# Designing an antibody Fv against DnaJ homolog subfamily B member 9

The target was DnaJ homolog subfamily B member 9, a co-chaperone of the Hsp70 system. Its site was a largely helical surface where basic side chains lay beside aromatic and aliphatic ones. All structures and effects on binding described here came from prediction, with no laboratory testing.

Target sequence: MGKDYYNVLGIQKGATEDEIKKAYRKQALRYHPDKNKSPKAEDKFKEIAEAYDVLSDPKKKDVYDRFGEEGTCSVDQTQHVVIKSDE

Starting design: VH: QVQLVESGGGVVQPGRSLRLSCAASGFTFSKKDMHWVRQAPGKGLEWVAIIGSDGGNKYYADSVKGRFTISRDNSKNTLHLQMNSLRAEDTAIYYCARDRRLPGMIMIGFVMDVWGQGTTVTVSS VL: QSVLTQPPSVSEAPRQRVTISCSGSSSLMKSADINWYQQFPGKAPKLLIYYNDERASGVSDRFSGSKSGTSASLAISGLQSEDEAYYYCAAIKTRIPDVVFGGGTKLTVL

A model of the two together, with the target as the first chain:
């Protein structure tokens, strides 16, 4: 019912950290708004970024692999820290 | 054709300020994150700061945090580094560098693909 | 002082192959990608390799990068006198806006 982040990145569950990084780089470039003008590119780009945010963080990934998308949302809300870009 | 040219270096006393500039040409400056990197005499490279393509998302190395401010003017294609409260250990060649990444790809690692030739800052005590 | 360790110098004869190592803690190297820069004396650094093994535009295929375990390597085959320079690795974290450079390696071509 929830999103399959591995499918969003075009990889299988059990993919290594390096495979997840490479998949993200490939998909993000494919759907980047500067490179892809299709009507759905922006939504796919956001979806790809969401998948990578979960799968690239060992703690979020462990929760997701065990409990699915619903579990990661709960953990993310209570334990988000880490990457600071000055928005 | 892609070019970065730093300026504003010089000799200053400890505790004084200096403002560096970097003129960019040959690419769409407003779509690229930009860096400052420095190299002390006879030493290796040290990353100093990054600024996002729109002028936000500023980050600094701990050694300069609170004293240096990175900024940019996209209408003039210029990057700046305001250096306050300068110390002897700030003596270095300062390079500006362009990030290879496209906008919005903040979760992938930095790649500095184009560098200027540097401007020298000497803080004599 | 540097969290990335490179040998201070390496040397090898012309037309031979040399490798330059870059190592760090297990936690850093497991999550980081490694870039490589070349710097001639008095000149700005130049990007050679990014994301462990991707060659920058215009860089000879004599240069290659790899990463395994807690170590990364830059390999230069068919050594030429113009390869004599300083070489820096940089660890690039994917979730933290931070760049850590190694101390640099001086390559001497004998």
């Amino acid at each position: 019912m929830g999103k399959d982040y591995y499918n969003v990145l075009g990889i299988q569950k059990g993919a290594t950290e390096d495979e997840i990084k490479k998949a993200y780089r490939k998909q993000a470039l494919r759907y980047h708004p500067d490179k892809n003008k299709s009507p759905k590119a922006e939504d796919k780009f956001k979806e790809i970024a969401e998948a990578y945010d979960v799968l690239s963080d060992p703690k979020k990934k462990d929760v997701y692999d065990r409990f699915g998308e619903e579990g990661t949302c709960s953990v993310d809300q209570t334990q988000h820290v880490v990457i600071k870009s000055d928005e | 054709q892609v070019q970065l040219v730093e300026s504003g270096g010089g000799v200053v006393q400890p505790g004084r300020s200096l403002r560096l500039s970097c003129a960019a040409s040959g690419f769409t400056f407003s779509k690229k994150d930009m860096h400052w990197v420095r190299q002390a005499p006879g030493k290796g490279l040290e990353w100093v700061a990054i600024i996002g393509s729109d002028g936000g998302n500023k980050y600094y190395a701990d050694s300069v945090k609170g004293r240096f401010t990175i900024s940019r003017d996209n209408s003039k294609n210029t990057l700046h580094l305001q250096m306050n409260s300068l110390r002897a250990e700030d003596t270095a060649i300062y390079y500006c560098a362009r990030d290879r990444r496209l906008p919005g790809m903040i979760m992938i690692g930095f790649v500095m693909d184009v560098w200027g030739q540097g401007t020298t800052v000497t803080v004599s005590s | 002082q540097s969290v990335l360790t490179q040998p201070p110098s390496v040397s090898e004869a012309p037309r031979q192959r040399v490798t330059i190592s870059c190592s760090g803690s297990s936690s850093l190297m497991k999550s980081a990608d490694i870039n490589w820069y070349q710097q001639f004396p008095g000149k700005a650094p130049k990007l050679l390799i990014y994301y462990n093994d991707e060659r920058a535009s215009g860089v000879s295929d004599r240069f290659s990068g790899s990463k395994s375990g807690t170590s990364a390597s830059l390999a230069i085959s068919g050594l030429q006198s113009e390869d004599e320079a300083y070489y820096y690795c940089a660890a690039i974290k994917t979730r933290i806006p931070d760049v850590v450079f190694g101390g640099g390696t001086k390559l001497t071509v004998l």

Numbering runs sequentially along each chain, without an antibody numbering scheme. At the start, heavy-chain CDR-H3 lay against target Tyr24, Leu29, His32, Tyr52 and their neighbours, while the light chain met target Lys21, Lys22 and Arg25. Each step was made on, and compared with, the best design so far, called the working design.

## Step 1: heavy-chain Tyr59Phe; light-chain Ser31Asn and Tyr51Arg

Our model estimated that these mutations diminished binding. Light-chain Ser31 had made a backbone hydrogen bond to target Lys21, and Tyr51 had packed against target Arg25; heavy-chain Tyr59 had no lasting contact. The variant had no reliable pose and was dropped. Placing arginine beside arginine may have caused repulsion.

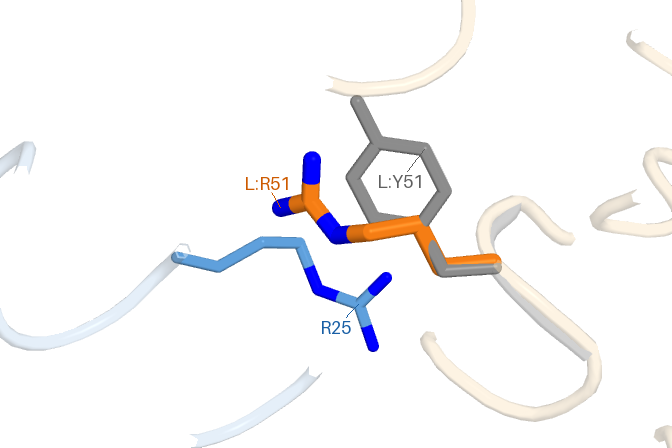
Light-chain Tyr51Arg overlaid on the earlier pose near target Arg25, with the old side chain gray, the new one orange and target residues blue. Only one of the repeated predictions is pictured each time, with dashes for its possible hydrogen bonds; the discussion ignores those that don't recur across predictions.

## Step 2: heavy-chain Lys31Tyr and Tyr59Gly; light-chain Tyr51Leu

Bearing these substitutions, the binder was predicted to bind less strongly. Tyrosine could not reproduce heavy-chain Lys31's salt bridge to target Asp34, and leucine offered target Arg25 no aromatic face. Either might have mattered, as might the flexible glycine, but the discarded variant's placement was too uncertain to tell.

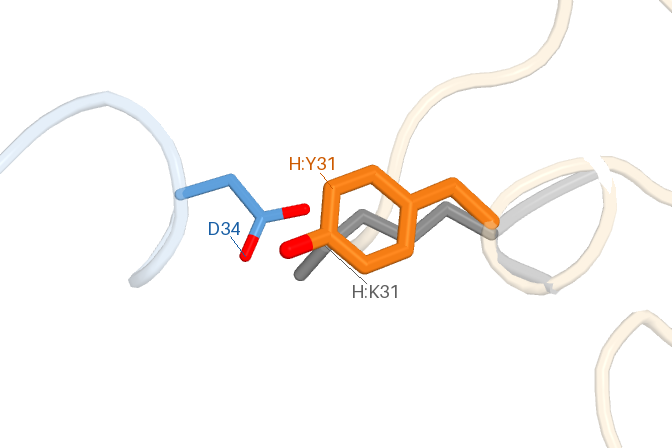
Heavy-chain Lys31Tyr overlaid on the earlier pose near target Asp34.

## Step 3: light-chain Asp53Ile

Once this mutation was made, the modelled interaction was undermined. The aspartate, in CDR-L2, had formed a salt bridge with target Lys22. No dependable pose emerged with isoleucine, plausibly because that charge pairing was gone, so aspartate stayed.

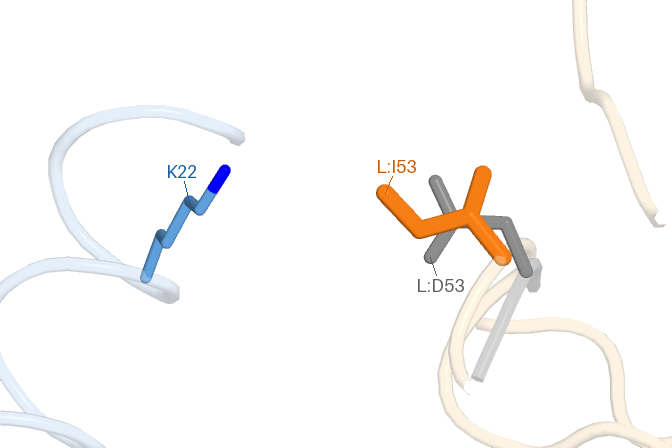
Light-chain Asp53Ile with target Lys22.

## Step 4: heavy-chain Asn57Thr, Met105Asn and Met107Lys

The model estimated that this combination reduced binding. Heavy-chain Met105 had rested on target Ala28, Leu29 and His32, and Met107 on target Tyr52 and Asp53; Asn57 had no regular partner. Polar replacements may have weakened that packing, though the variant could not be placed confidently. It was rejected.

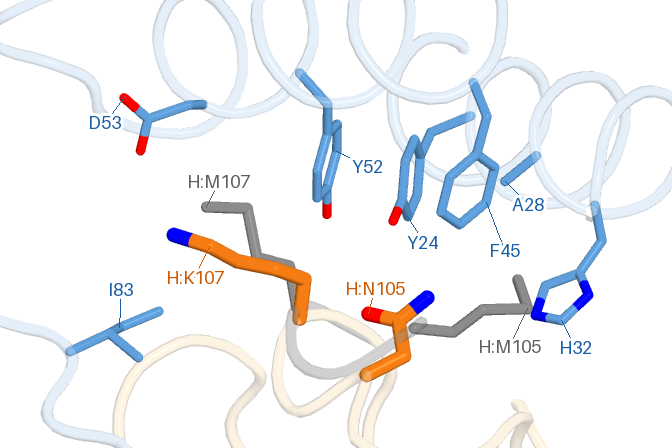
Heavy-chain Met105Asn and Met107Lys overlaid on the earlier pose near target Ala28, His32, Tyr52 and Asp53.

## Step 5: heavy-chain Tyr59Phe

With this substitution alone, predicted binding strength was about unchanged. Neither ring held a steady target contact from this CDR-H2 position. The mutation was not kept, but its neutrality pointed to the light-chain changes as the likelier cause in step 1.

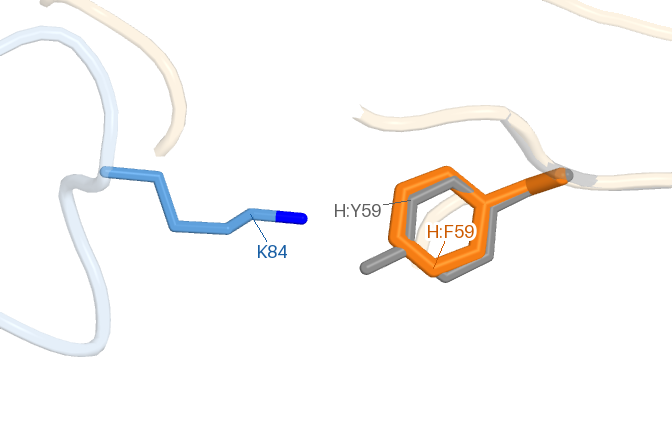
Heavy-chain Tyr59Phe near target Lys84, with the old binder overlaid on the new pose.

## Step 6: heavy-chain Tyr59Phe and Met107Leu; light-chain Pro97Leu

After these mutations, the computed interaction was essentially preserved. Heavy-chain Leu107 packed against target Tyr52 and Asp53 as methionine had, suggesting that a similarly sized hydrophobe could do the same job. The other positions remained without stable contacts, and none of the changes was adopted.

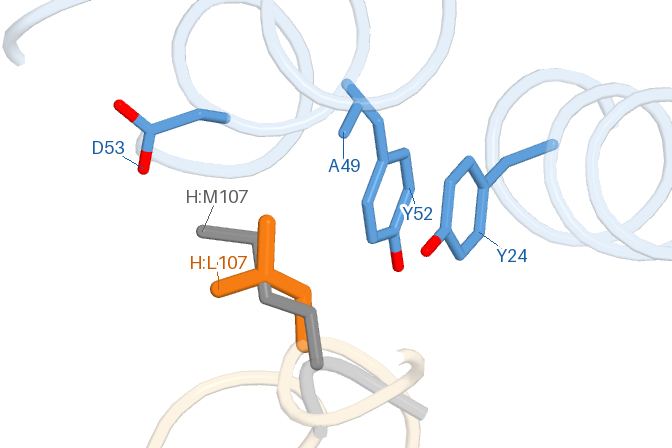
Heavy-chain Met107Leu with target Tyr24, Ala49, Tyr52 and Asp53.

## Step 7: light-chain Asp33Leu

Our model estimated that this mutation lowered binding. The CDR-L1 aspartate had formed salt bridges with target Lys21 and Arg25, despite lying near the like charge of target Asp18. Leucine gave no reliable pose and was discarded. The attraction had apparently outweighed the repulsion.

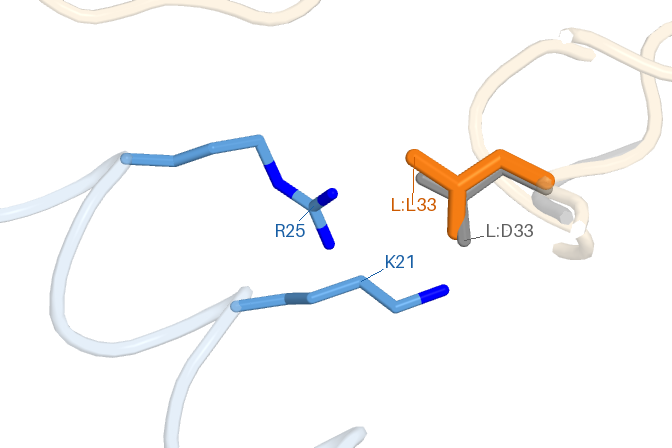
Light-chain Asp33Leu overlaid on the earlier pose near target Lys21 and Arg25.

## Step 8: heavy-chain Pro103Ile and Met105Phe; light-chain Tyr51Trp

Carrying these substitutions, the binder was expected to bind more weakly. Heavy-chain Pro103 had hydrogen-bonded through its backbone to target His32. Losing proline may have loosened the loop, while the bulkier rings may have crowded target Leu29 and Arg25. The rejected variant had no trustworthy pose to separate these possibilities.

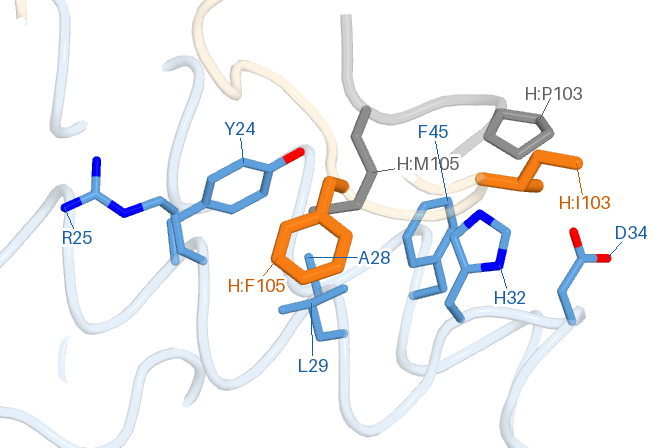
Heavy-chain Pro103Ile and Met105Phe overlaid on the earlier pose near target Ala28, Leu29 and His32.

## Step 9: heavy-chain Gly56Pro

With this mutation in place, the predicted interaction held about level. Neither residue engaged the target from this CDR-H2 position. Light-chain Arg95 gained a salt bridge to target Asp57 without evident benefit, and glycine was retained.

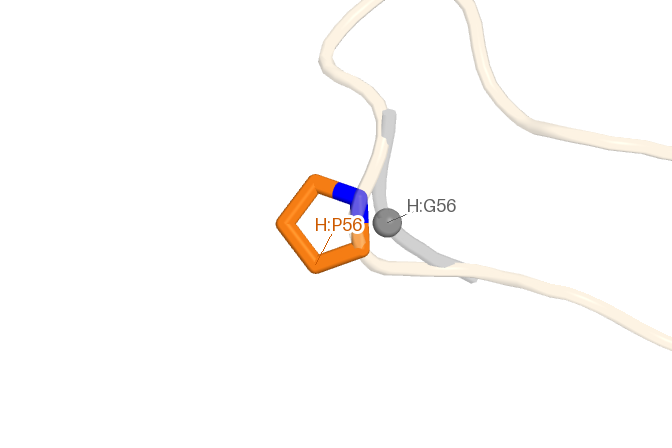
Heavy-chain Gly56Pro, with the old binder overlaid on the new pose and no target residue close enough to draw.

## Step 10: heavy-chain Asn57Ser, Met105Ile and Met107Phe

The model estimated that these mutations barely changed binding. The pose shifted: heavy-chain Ile105 kept target His32 but exchanged Ala28 and Leu29 for Phe45, and heavy-chain Phe107 added target Tyr24. Heavy-chain Ile106 gained a backbone hydrogen bond to that tyrosine, while Ser57 made no steady contact and light-chain Thr94 left target Lys21. Gains and losses seemed to cancel, and the working design stood.

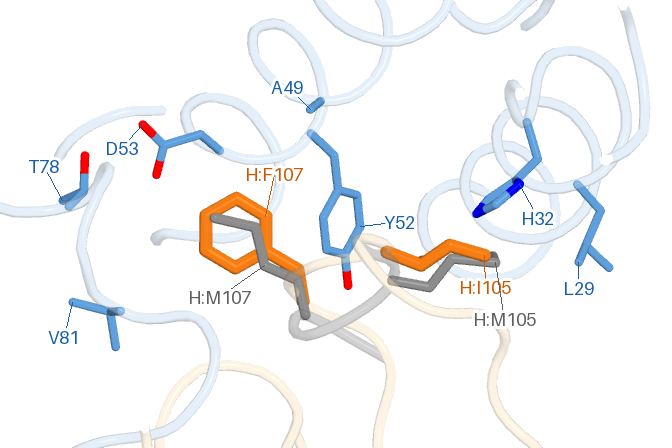
Heavy-chain Met105Ile and Met107Phe with target Leu29, His32, Tyr52 and Asp53.

## Step 11: heavy-chain Gly104Lys and Ile106Tyr; light-chain Pro97Trp

Bearing these substitutions, the binder had weaker predicted binding. Heavy-chain Gly104 had only grazed target Tyr24 and Phe45, and the other positions had no persistent contacts. Every replacement added bulk, so crowding or loop distortion was plausible. The variant found no convincing pose and was set aside.

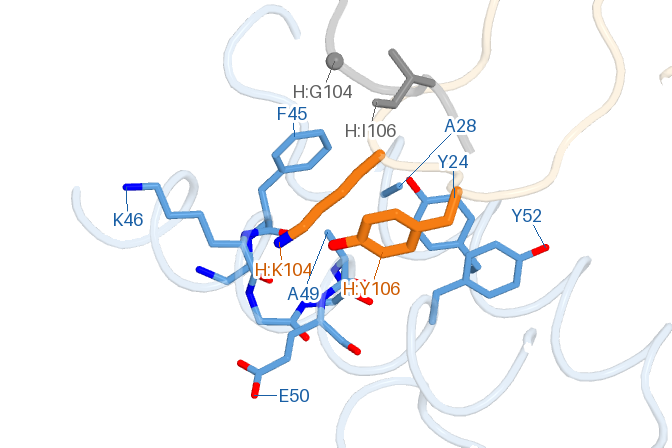
Heavy-chain Gly104Lys and Ile106Tyr overlaid on the earlier pose near target Tyr24, Phe45 and Ala49.

## Step 12: heavy-chain Asn57Arg

Once this mutation was made, the modelled interaction was strengthened, and the variant became the working design. Neither residue at this CDR-H2 position touched the target steadily, so direct contacts did not explain the gain.

Elsewhere, heavy-chain Ile106 began packing on target Tyr24 and Ala49 and made a backbone hydrogen bond to Tyr24. Heavy-chain Met105 left target His32, light-chain Thr94 left target Lys21, and light-chain Arg95 lost its salt bridge to target Asp53. Arginine may have helped indirectly, perhaps through attraction to the target's acidic tail.

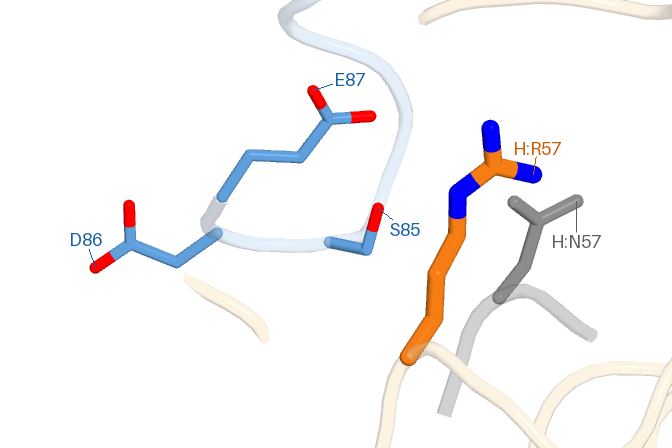
Heavy-chain Asn57Arg with target Ser85, Asp86 and Glu87.

## Step 13: heavy-chain Met105Phe and Ile108Leu; light-chain Asp53Phe

Our model estimated that these mutations sharply diminished binding. Heavy-chain Met105 had packed on target Leu29, and Ile108 on target Tyr24. The variant reshaped both side chains, removed light-chain Asp53's charge opposite target Lys22, and gave no reliable pose. Step 3 made the lost charge a suspect, though not necessarily the only one. Nothing was carried forward.

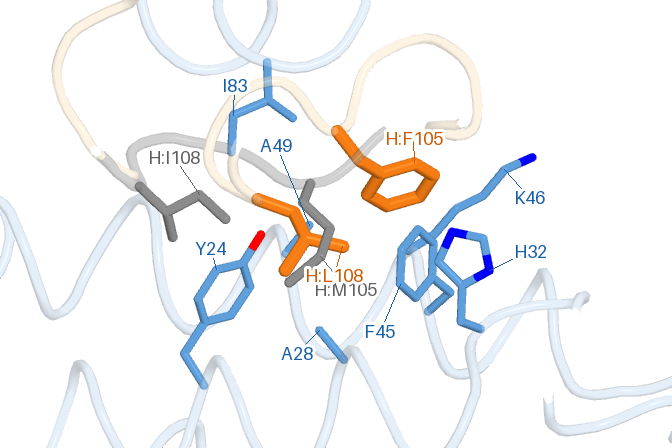
Heavy-chain Met105Phe and Ile108Leu with target Tyr24, Ala28, His32 and Phe45.

## Step 14: heavy-chain Tyr59His

With this substitution, the binder was predicted to bind about as strongly as before. Histidine, like tyrosine and phenylalanine, made no lasting contact, suggesting that the choice of ring mattered little. Tyrosine stayed.

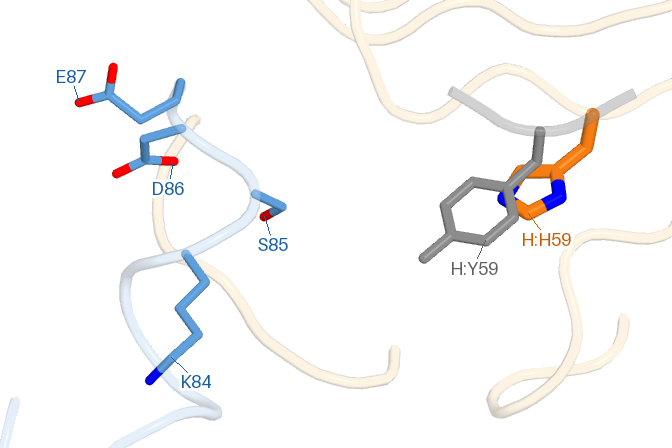
Heavy-chain Tyr59His with target Lys84, Ser85, Asp86 and Glu87.

## Step 15: heavy-chain Asp33Ser

After this mutation, the computed interaction was weakened. Neither residue at this CDR-H1 position had a steady target partner, leaving the loss unexplained by contacts. The aspartate, which was retained, may have supported the neighbouring loops or contributed longer-range attraction.

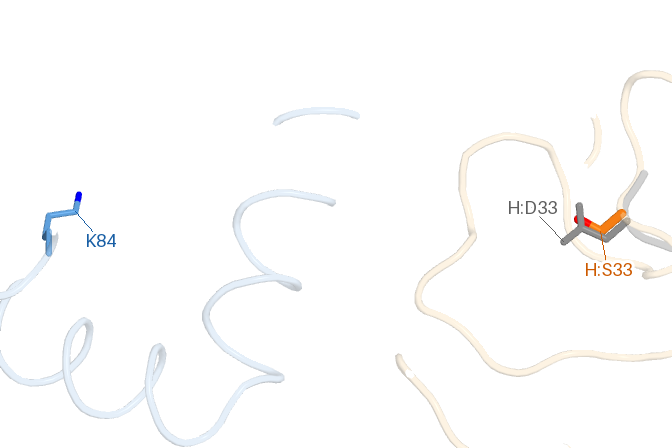
Heavy-chain Asp33Ser with target Lys84.

## Step 16: heavy-chain Met107Arg, Ile108Thr and Gly109Asp

The model estimated that these mutations greatly boosted binding, and all three entered the working design. The pose shifted. Heavy-chain Met107 had packed on target Tyr52 and hydrogen-bonded to it through the backbone; Arg107 instead lay against target Ile83, presumably using its aliphatic stem.

Heavy-chain Ile108 had packed only on target Tyr24, whereas Thr108 reached Lys21, Tyr24 and Tyr52 and hydrogen-bonded to Arg25. Threonine's methyl and hydroxyl groups seemed well suited to this boundary between aromatic and basic residues. Heavy-chain Asp109 just brushed target Arg25, where glycine had made no steady contact, and may have added favourable charge.

Heavy-chain Met105 regained target His32 but left Leu29. Heavy-chain Leu102 lost target Lys35, and heavy-chain Ile106 lost target Asp53. No mutation was tested alone, so the credit belonged to the set.

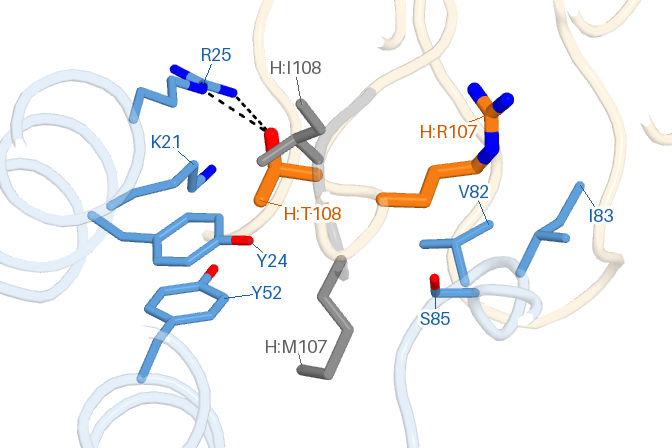
Heavy-chain Met107Arg and Ile108Thr with target Lys21, Tyr24, Arg25, Tyr52 and Ile83.

## Step 17: heavy-chain Ser53Glu, Ile106Asp and Arg107Asn

Bearing these substitutions, the binder was expected to bind far less strongly. Heavy-chain Ile106 had nestled against target Tyr24, Ala49 and Tyr52, where burying an aspartate would probably be costly. Asparagine also lacked Arg107's reach toward target Ile83, while Ser53 had had no regular contact. The variant could not be placed with confidence and was dropped.

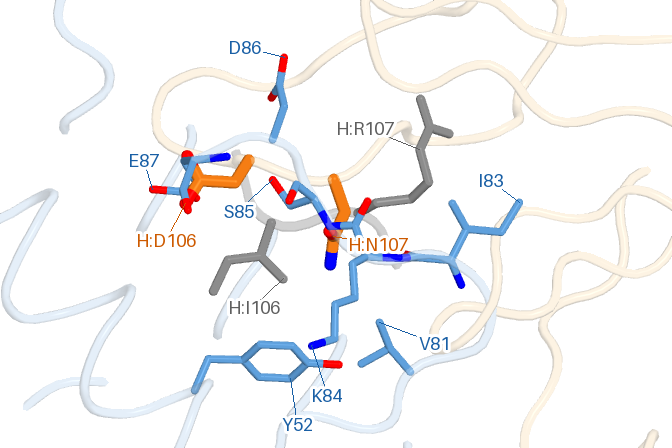
Heavy-chain Ile106Asp and Arg107Asn overlaid on the earlier pose near target Tyr52 and Ile83.

## The final design

The best design came from step 16 and carried heavy-chain Asn57Arg, Met107Arg, Ile108Thr and Gly109Asp. Its predicted binding was far better than that of the starting design, although the interface was modelled with only moderate confidence.

Final design: VH: QVQLVESGGGVVQPGRSLRLSCAASGFTFSKKDMHWVRQAPGKGLEWVAIIGSDGGRKYYADSVKGRFTISRDNSKNTLHLQMNSLRAEDTAIYYCARDRRLPGMIRTDFVMDVWGQGTTVTVSS VL: QSVLTQPPSVSEAPRQRVTISCSGSSSLMKSADINWYQQFPGKAPKLLIYYNDERASGVSDRFSGSKSGTSASLAISGLQSEDEAYYYCAAIKTRIPDVVFGGGTKLTVL

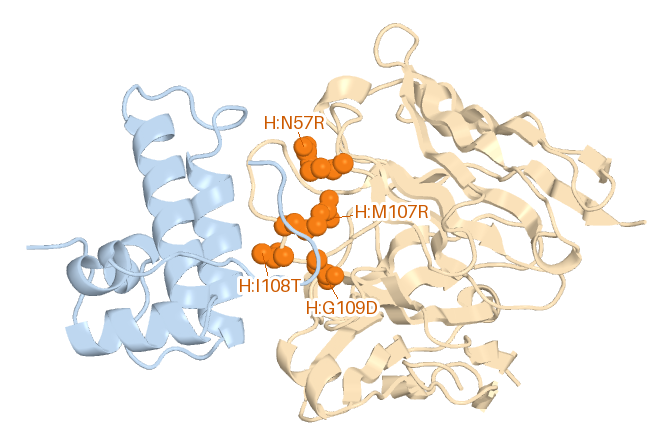
The final complex, with the target pale blue, the binder pale orange and side chains that differ from the start as orange spheres.

## What this target wants from a binder

The predictions favoured a CDR-H3 with a hydrophobic core and a polar edge. Heavy-chain Leu102, Pro103 and Met105 met target His32, with Met105 also reaching Phe45, and heavy-chain Ile106 covered target Tyr24, Ala49 and Tyr52. Heavy-chain Arg107, Thr108 and Asp109 were favoured together: a long side chain joining Phe110 against target Ile83, a small hydrogen-bonding one beside target Arg25, and an adjacent acid.

On the light chain, the predictions favoured an acid at position 33 facing target Lys21 and Arg25, flanked by Ser31's backbone hydrogen bond and Tyr51's ring. Light-chain Asp53, heavy-chain Asp33 and heavy-chain Arg57 were each supported by a single-mutation comparison, despite having no steady contact in the final model.

The clearest change to avoid was a hydrophobe in place of light-chain Asp33 or Asp53. Replacing light-chain Tyr51, or adding bulk or polarity at heavy-chain positions 104 to 106, also accompanied weaker predicted binding, but only in combinations, so those cautions were less certain.